YybR is a putative helix-turn-helix transcriptional regulator from Pseudomonadota. The site considered here is mostly helical, with adjoining loops, and the binder was a nanobody of 113 residues.

The target sequence, which may be one domain of the protein: MTKPTQKRGTGCPVTFALDSFGDRWSLIIIRDIMVHGKKTYTAFLESDESIATNILINRLKQLETDGIVKKTRDPENRRSYTYTLTSKGRDLAPVLMEMIRWSGKYDTRPEAMKDAANAITQDPEDFERRLRETAP

The starting nanobody: QVQLQESGGGLVQPGGSLRLSCAASGTGARLSSAGWYRQAPGKERELVASIYGKGGTKYAESVEGRFTISRDNVKNTLYLQMNSLKPEDTAMYYCRDAIHESWGQGTQVTVSS

Modelled complex:
């Protein structure tokens, strides 16, 4: 069991961002919410990247503590929870978009998917709007 | 979950025309940035045409001038009008939502005399 990473107090904006979502999993969770519309713990476990249960629990807790996601009871099933983005969380849409553009430029593998990067290049405002609409 | 359903494929003679449709449904299903791909036997899946949120389009060189991508935002449906079909256009055609990274099940187009 690993403890949450301690926040670094350097004042560097890159460090601030990395302390919030600089691990291998936090942005995948955000992607699953914004791109795939996932809202539940079980749905996040189904990620193609195969996140382990203990890591997922820890990252969801950290994202909640950092004010990026909000955990609420499912209004239709009080035994389960849904995770939604806060305003702070939704503002990660441009961050994801720039990662996608960078990857589209440099990933030369045959299986590399270029569609999202092309869509961002052609109409970034529409892409961001769609992400925010998926995660309102 | 975005669900995509292609239709409109079939058997046609060279020089003929077909219109493919892709209906999108589910939460967040809007085909504002989407495209058509195809896969012929023994070949890799390739982009045929894309349409973007502002209505800009992009076509594979092999189909430019013969195929037209369009969409109906009210019906949430993507179209591919395929004119002057050639035997080399024979393939399974797939619809894809670029933003949600969803694929349809495909519709077969066969161009043969």
């Amino acid at each position: 069991m690993t403890k949450p990473t301690q926040k670094r107090g350097t004042g560097c904006p890159v460090t601030f961002a990395l302390d919030s979502f600089g691990d291998r999993w936090s942005l995948i969770i955000i992607r699953d919410i914004m791109v795939h519309g996932k809202k539940t713990y079980t749905a996040f476990l189904e990620s193609d990247e195969s996140i382990a249960t203990n890591i997922l629990i820890n990252r969801l807790k950290q994202l909640e503590t950092d004010g990026i996601v909000k955990k609420t009871r499912d209004p239709e099933n009080r035994r389960s929870y849904t995770y939604t983005l806060t305003s702070k969380g939704r503002d990660l849409a441009p961050v994801l978009m720039e990662m996608i553009r960078w990857s589209g430029k440099y990933d030369t593998r045959p299986e590399a998917m270029k569609d999202a990067a092309n869509a961002i290049t052609q109409d970034p405002e529409d892409f961001e709007r769609r992400l925010r609409e998926t995660a309102p | 979950q975005v669900q995509l359903q292609e239709s409109g494929g079939g058997l046609v003679q060279p020089g003929g025309s077909l219109r493919l449709s892709c209906a999108a449904s589910g939460t967040g299903a809007r085909l504002s940035s989407a495209g058509w791909y195809r896969q012929a036997p023994g070949k890799e899946r390739e982009l045929v045409a894309s349409i973007y949120g502002k209505g800009g389009t992009k076509y594979a060189e092999s189909v430019e001038g013969r195929f037209t991508i369009s969409r109906d935002n009210v019906k949430n449906t993507l179209y591919l009008q395929m004119n002057s079909l050639k035997p080399e256009d024979t393939a399974m055609y797939y619809c894809r939502d670029a933003i949600h990274e969803s694929w349809g099940q495909g519709t077969q187009v066969t161009v043969s005399s």

On the target, the site takes in the stretch from Val35 to Lys39 and much of the C-terminal region from Met113 to Pro136, mixing hydrophobic side chains with charges of both signs. Numbering is sequential along each chain, not by an antibody scheme. All structures and outcomes here were computed, and none was measured. Each mutant was built on the current lead and compared with it, beginning with the starting nanobody, which could not be placed on the target with confidence.

The first mutant carried Arg30→Phe in CDR1, and its predicted affinity was lower. A flexible cation had become a rigid aromatic ring, but neither version had a reliable pose, so no contact could account for the loss.

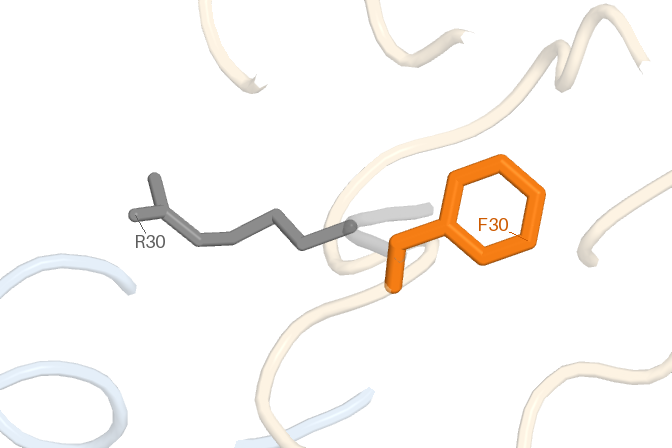
Arg30→Phe, with the old binder laid onto the new pose and no target residue near enough to draw; close-ups show old side chains in gray, new ones in orange and target residues in blue. In every panel, a dashed line is a polar contact in that particular model; a bond that most other predictions lack is treated as absent in the text.

With Lys54→His in CDR2, predicted affinity decreased. Histidine is shorter than lysine and mostly neutral, though with the binder's position still uncertain, neither property could be tied to the result.

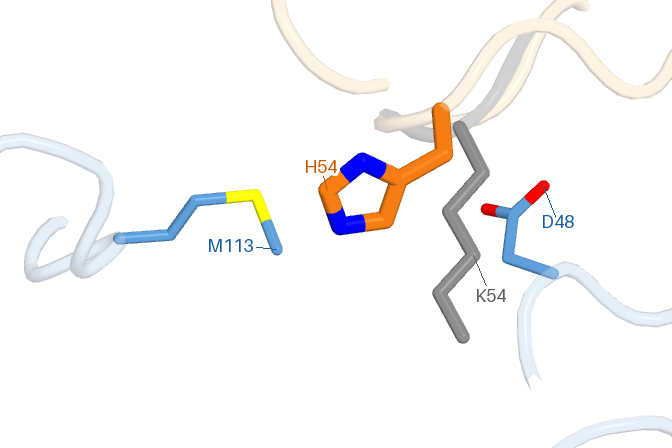
Lys54→His, with the old binder laid onto the new pose, beside target Asp48 and Met113.

Combining Arg30→Tyr in CDR1, Gly53→Asp in CDR2 and Asp97→Thr in CDR3 also lowered predicted affinity. Charge shifted in all three loops at once and no dependable pose emerged, leaving the responsible change unknown.

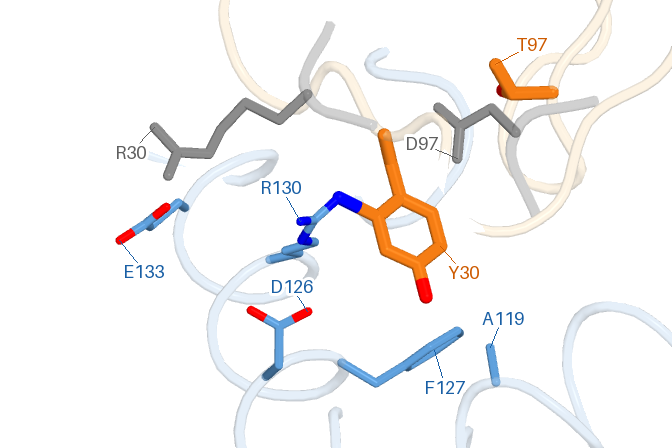
Arg30→Tyr and Asp97→Thr, with target Ala119, Asp126, Phe127, Arg130 and Glu133.

Gly53→Lys gave a lower predicted affinity. It put a long, positive side chain where CDR2 had none, and the placement of the nanobody remained unresolved.

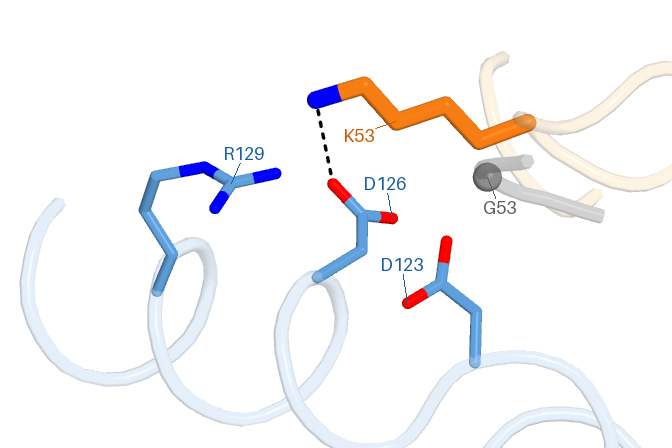
Gly53→Lys, with target Asp123, Asp126 and Arg129.

Predicted affinity decreased with Arg96→Pro, at the base of CDR3. Proline removes the charge, restricts the backbone and cannot donate a backbone hydrogen bond. Any of these might have mattered, but there were no trustworthy contacts to compare.

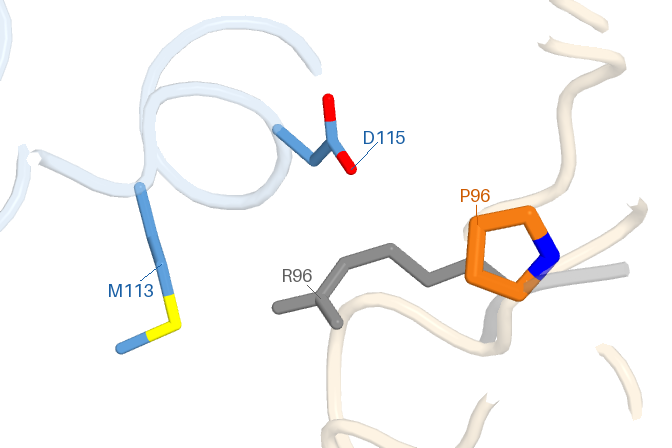
Arg96→Pro, with target Met113 and Asp115.

For Gly53→Leu, predicted affinity was lower, again without a settled pose. Acidic, basic and hydrophobic replacements had now all appeared in poorer mutants, the acidic one alongside other changes. This hinted that position 53 had little tolerance for bulk.

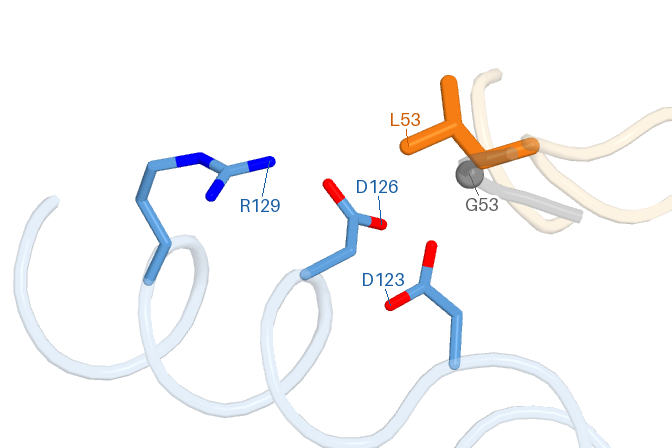
Gly53→Leu, with target Asp123, Asp126 and Arg129.

Arg30→Lys left predicted affinity about the same. The exchange preserved a long, positive side chain in CDR1 and did not resolve where the binder sat. Arg30 stayed, and the starting nanobody remained the current lead.

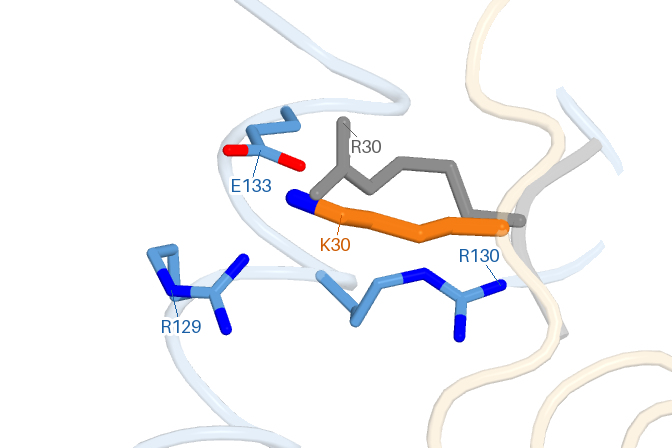
Arg30→Lys, with target Arg129, Arg130 and Glu133.

Glu101→Gln, in CDR3, increased predicted affinity. The nanobody could now be placed, with Gln101 just grazing target His36 and Ala116. Glutamine has nearly the shape of glutamate without its charge, so the likely benefit was removing a carboxylate from a spot poorly suited to it; such faint contacts seem too little to explain the gain themselves. This mutant became the current lead.

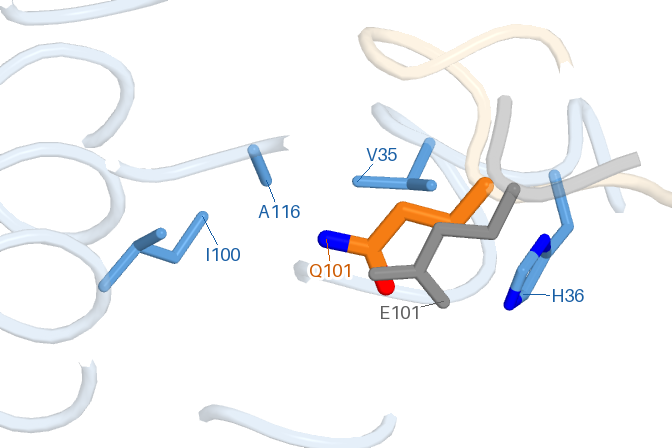
Glu101→Gln, with target Val35, His36, Ile100 and Ala116.

After Ile99→Val, also in CDR3, predicted affinity was much higher. Valine rested against target Phe127 and Arg130, just as isoleucine had. In CDR1, Ser32 gained contact with target Arg130, while binder Arg30 lost a backbone hydrogen bond to that residue. Trimming one methylene group may have let the loops settle more comfortably against the helix, although the contacts do not explain so large a gain. Val99 was carried forward with Gln101.

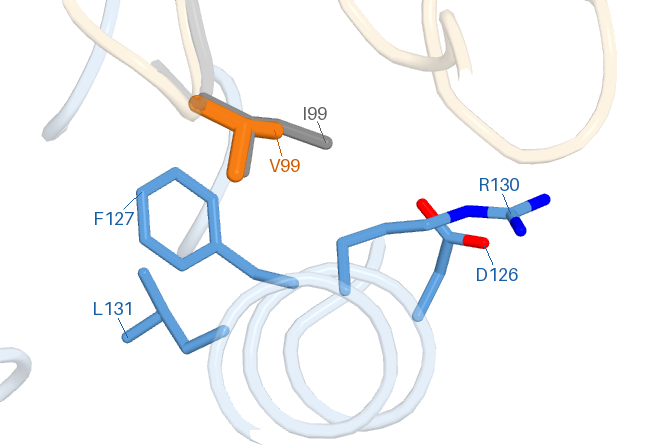
Ile99→Val, with target Asp126, Phe127, Arg130 and Leu131.

The next mutant joined Ala29→Ser in CDR1 with Gly53→Ser and Lys58→Glu in CDR2, and predicted affinity decreased sharply. The binder no longer had a reliable pose. In the current lead, Ala29 and Lys58 made no consistent target contact, and Gly53 only brushed target Asp123 and Asp126. Perhaps the charge reversal or an altered loop shape was responsible, but these sparse contacts could not single out a cause.

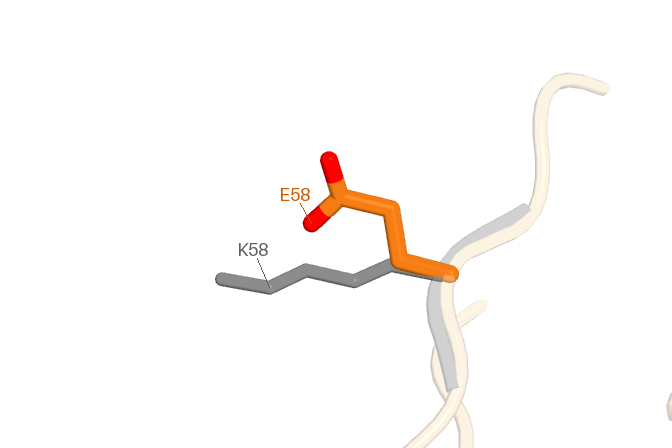
Lys58→Glu, with the mutant laid onto the earlier design's pose and no target residue near enough to draw.

When Arg30→Tyr was combined with Arg96→Glu and His100→Thr in CDR3, the modelled interface deteriorated greatly. Arg96 had lain against target Met113 and formed a salt bridge with Asp115; Glu96 instead brought a negative charge up to that aspartate. His100 had nestled against target Val35 and Thr134, with a hydrogen bond to Thr134 and a backbone hydrogen bond to His36, whereas the smaller threonine made only glancing contacts. Binder Ser32, Tyr37 and Gln101 also lost packing.

There were local gains. Tyr30 removed a like-charge encounter with target Arg130 and hydrogen-bonded to Arg130 and Glu133, while binder Asp97 acquired a salt bridge with Arg130. The damage in CDR3 plausibly outweighed these, though no change was isolated.

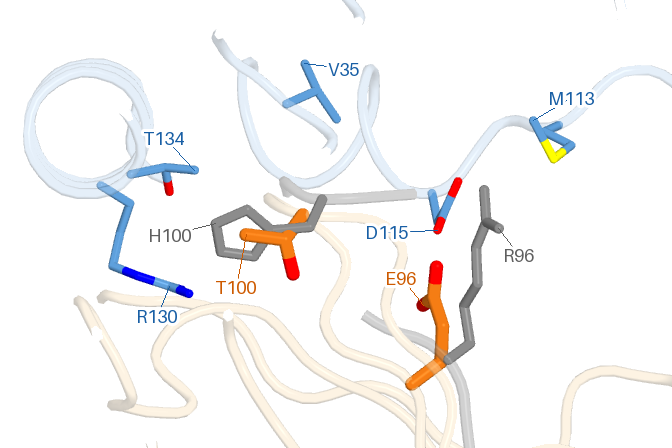
His100→Thr and Arg96→Glu, with target Val35, Met113, Asp115, Arg130 and Thr134.

With Arg30→Ile, Gly53→Ser and Gln101→Leu together, the modelled interface improved. Ile30 kept the packing against target Arg130 without setting one positive charge beside another. Ser53 turned glycine's faint touch into firm contact with target Asp123 and Asp126, its small polar side chain suiting a hydrogen bond to Asp123. Leu101 offered a hydrophobic partner to target Val35, although the contact Gln101 had by then made with Ala116 was lost.

Elsewhere, binder Val2 gained packing against target His36, Tyr52 withdrew from Asn118 and Ala119, and Lys54 lost a backbone hydrogen bond to Asp123. The credit belonged to the set, and all three changes entered the current lead. Ser53 had also been in the mutant that lost its pose, which shows how little a combination says about any one member.

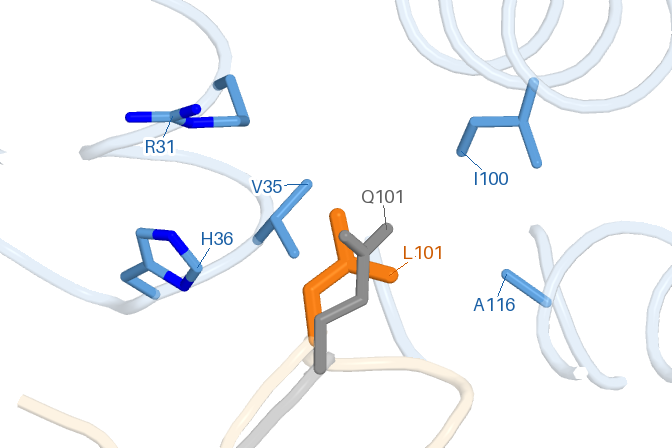
Gln101→Leu, with target Arg31, Val35, His36, Ile100 and Ala116.

Predicted affinity was lower for the combination of Ile30→Val, Arg96→Ser and Ala98→Thr. Val30 still met target Arg130, and Thr98 in CDR3 extended alanine's contact with Asp115 to Ala116. Ser96, however, lost the salt bridge to Asp115 and scarcely reached Met113. Binder Ser50 and Tyr52 now hydrogen-bonded to Asp115, and Glu44 met target Pro110, but Val2 let go of target His36 and Gly28 lost its backbone hydrogen bond to Thr134. Losing the arginine was a plausible cause, perhaps by allowing the binder to shift, though the other changes may have contributed.

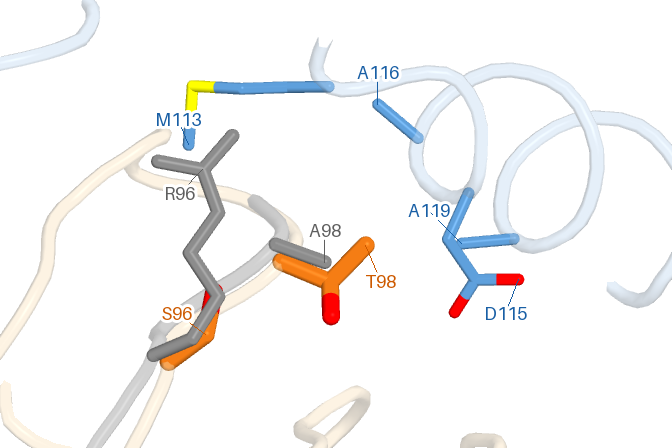
Ala98→Thr and Arg96→Ser, with target Met113, Asp115, Ala116 and Ala119.

Ser32→Thr, in CDR1, made no appreciable difference to predicted affinity. Both residues hydrogen-bonded to target Asp126, and threonine added some packing against it. The shared hydroxyl apparently supplied what this spot could use, and Ser32 was retained.

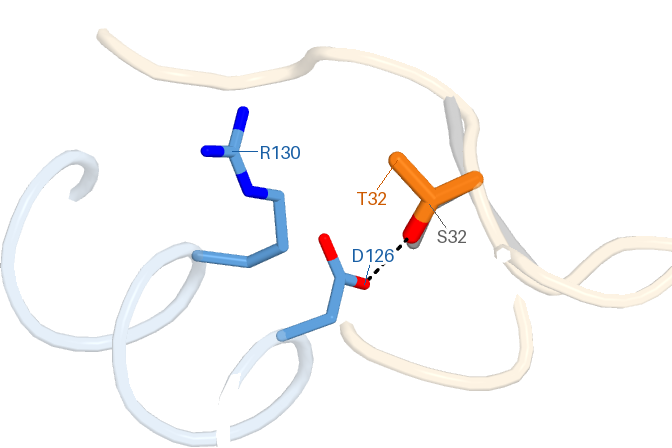
Ser32→Thr, with target Asp126 and Arg130.

Predicted affinity also held steady with Ile30→Gln. Glutamine lay against target Arg130 as isoleucine had, while binder Lys54 exchanged packing on Asp123 for a salt bridge with it. Position 30 therefore seemed to accept a neutral polar side chain as readily as a hydrophobic one. The current lead kept Ile30.

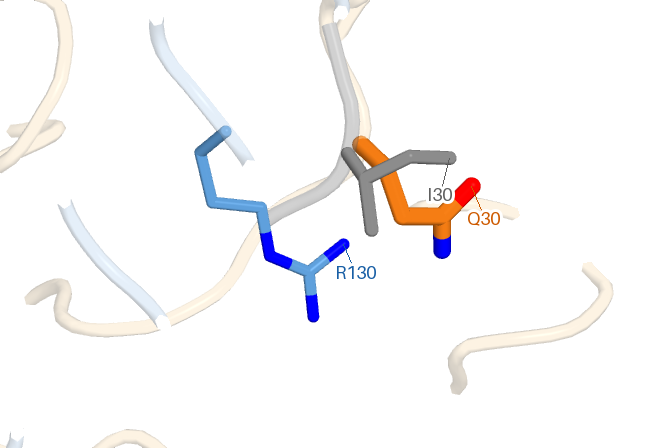
Ile30→Gln, with target Arg130.

Arg96→Lys caused a large decrease in predicted affinity. Lysine preserved both the salt bridge to target Asp115 and the contact with Met113. Yet the framework residues Tyr37 and Trp103 lost their packing against Met113, while binder Tyr52 regained contact with Asn118 and Ala119. Arginine's broad, flat guanidinium group may organize the cluster around the methionine in a way that lysine's compact amine cannot. That reading agrees with the poorer mutants containing proline, glutamate or serine here, and suggests that charge alone was not enough.

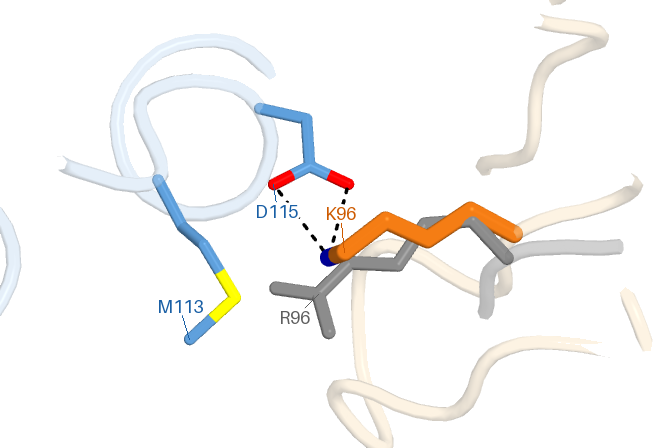
Arg96→Lys, with target Met113 and Asp115.

With Tyr52→His in CDR2, the modelled interface deteriorated markedly. Histidine maintained tyrosine's packing against target Gln122 and even added a hydrogen bond to it, but the neighbouring Ser53 lost its packing on Asp123. The larger ring may have helped hold CDR2 against the target, although these modest contact differences only partly explain the drop. The change was not kept.

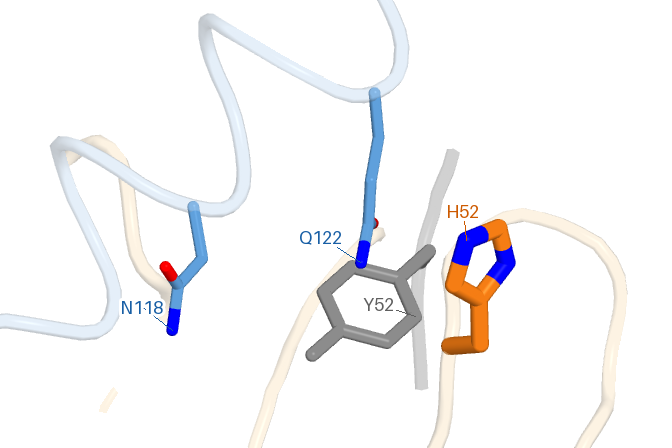
Tyr52→His, with target Asn118 and Gln122.

The best design overall was the mutant that brought in Ile30, Ser53 and Leu101 on top of Val99. It had a confidently modelled interface and a far higher predicted affinity than the starting nanobody.

Its sequence: QVQLQESGGGLVQPGGSLRLSCAASGTGAILSSAGWYRQAPGKERELVASIYSKGGTKYAESVEGRFTISRDNVKNTLYLQMNSLKPEDTAMYYCRDAVHLSWGQGTQVTVSS

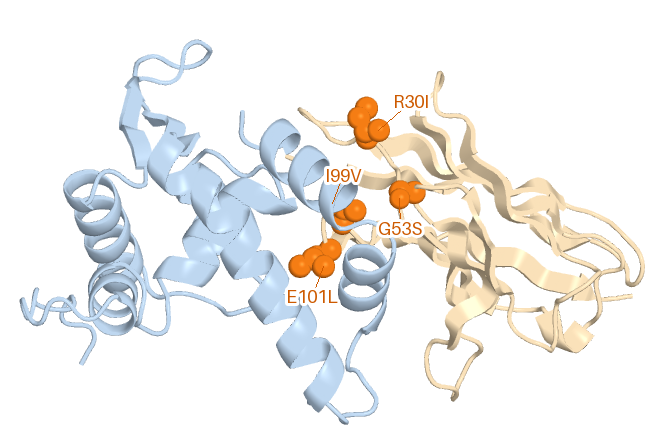
The final complex, with the target in pale blue, the binder in pale orange and side chains that differ from the start as orange spheres.

For this target, the predictions favor an interface centred on CDR3. They prefer arginine at binder position 96, pairing with target Asp115 and joining framework Tyr37 and Trp103 around Met113. Position 99 favors valine over isoleucine against target Phe127 and Arg130. Position 101 appears to need an uncharged residue, with leucine a reasonable partner for Val35. His100 supplies packing and hydrogen bonds between target Val35, His36 and Thr134, although it was never changed alone.

Around that centre, the models favor tyrosine at position 52 against target Gln122. Small hydroxyl-bearing residues suit the acidic patch: serine at 53 beside Asp123, on evidence from a combined change, and serine or threonine at 32 beside Asp126. Position 30 accepts neutral isoleucine or glutamine next to target Arg130, and binder Val2 and Gly28 add backbone hydrogen bonds to His36 and Thr134.

The predictions argue against replacing Arg96, even with lysine, against shrinking Tyr52 to histidine, and against glutamate at 101. More tentatively, since those mutants had no reliable pose, they disfavor bulky side chains at 53. An added hydrogen bond or a conserved salt bridge did not protect predicted affinity when the packing around it was lost.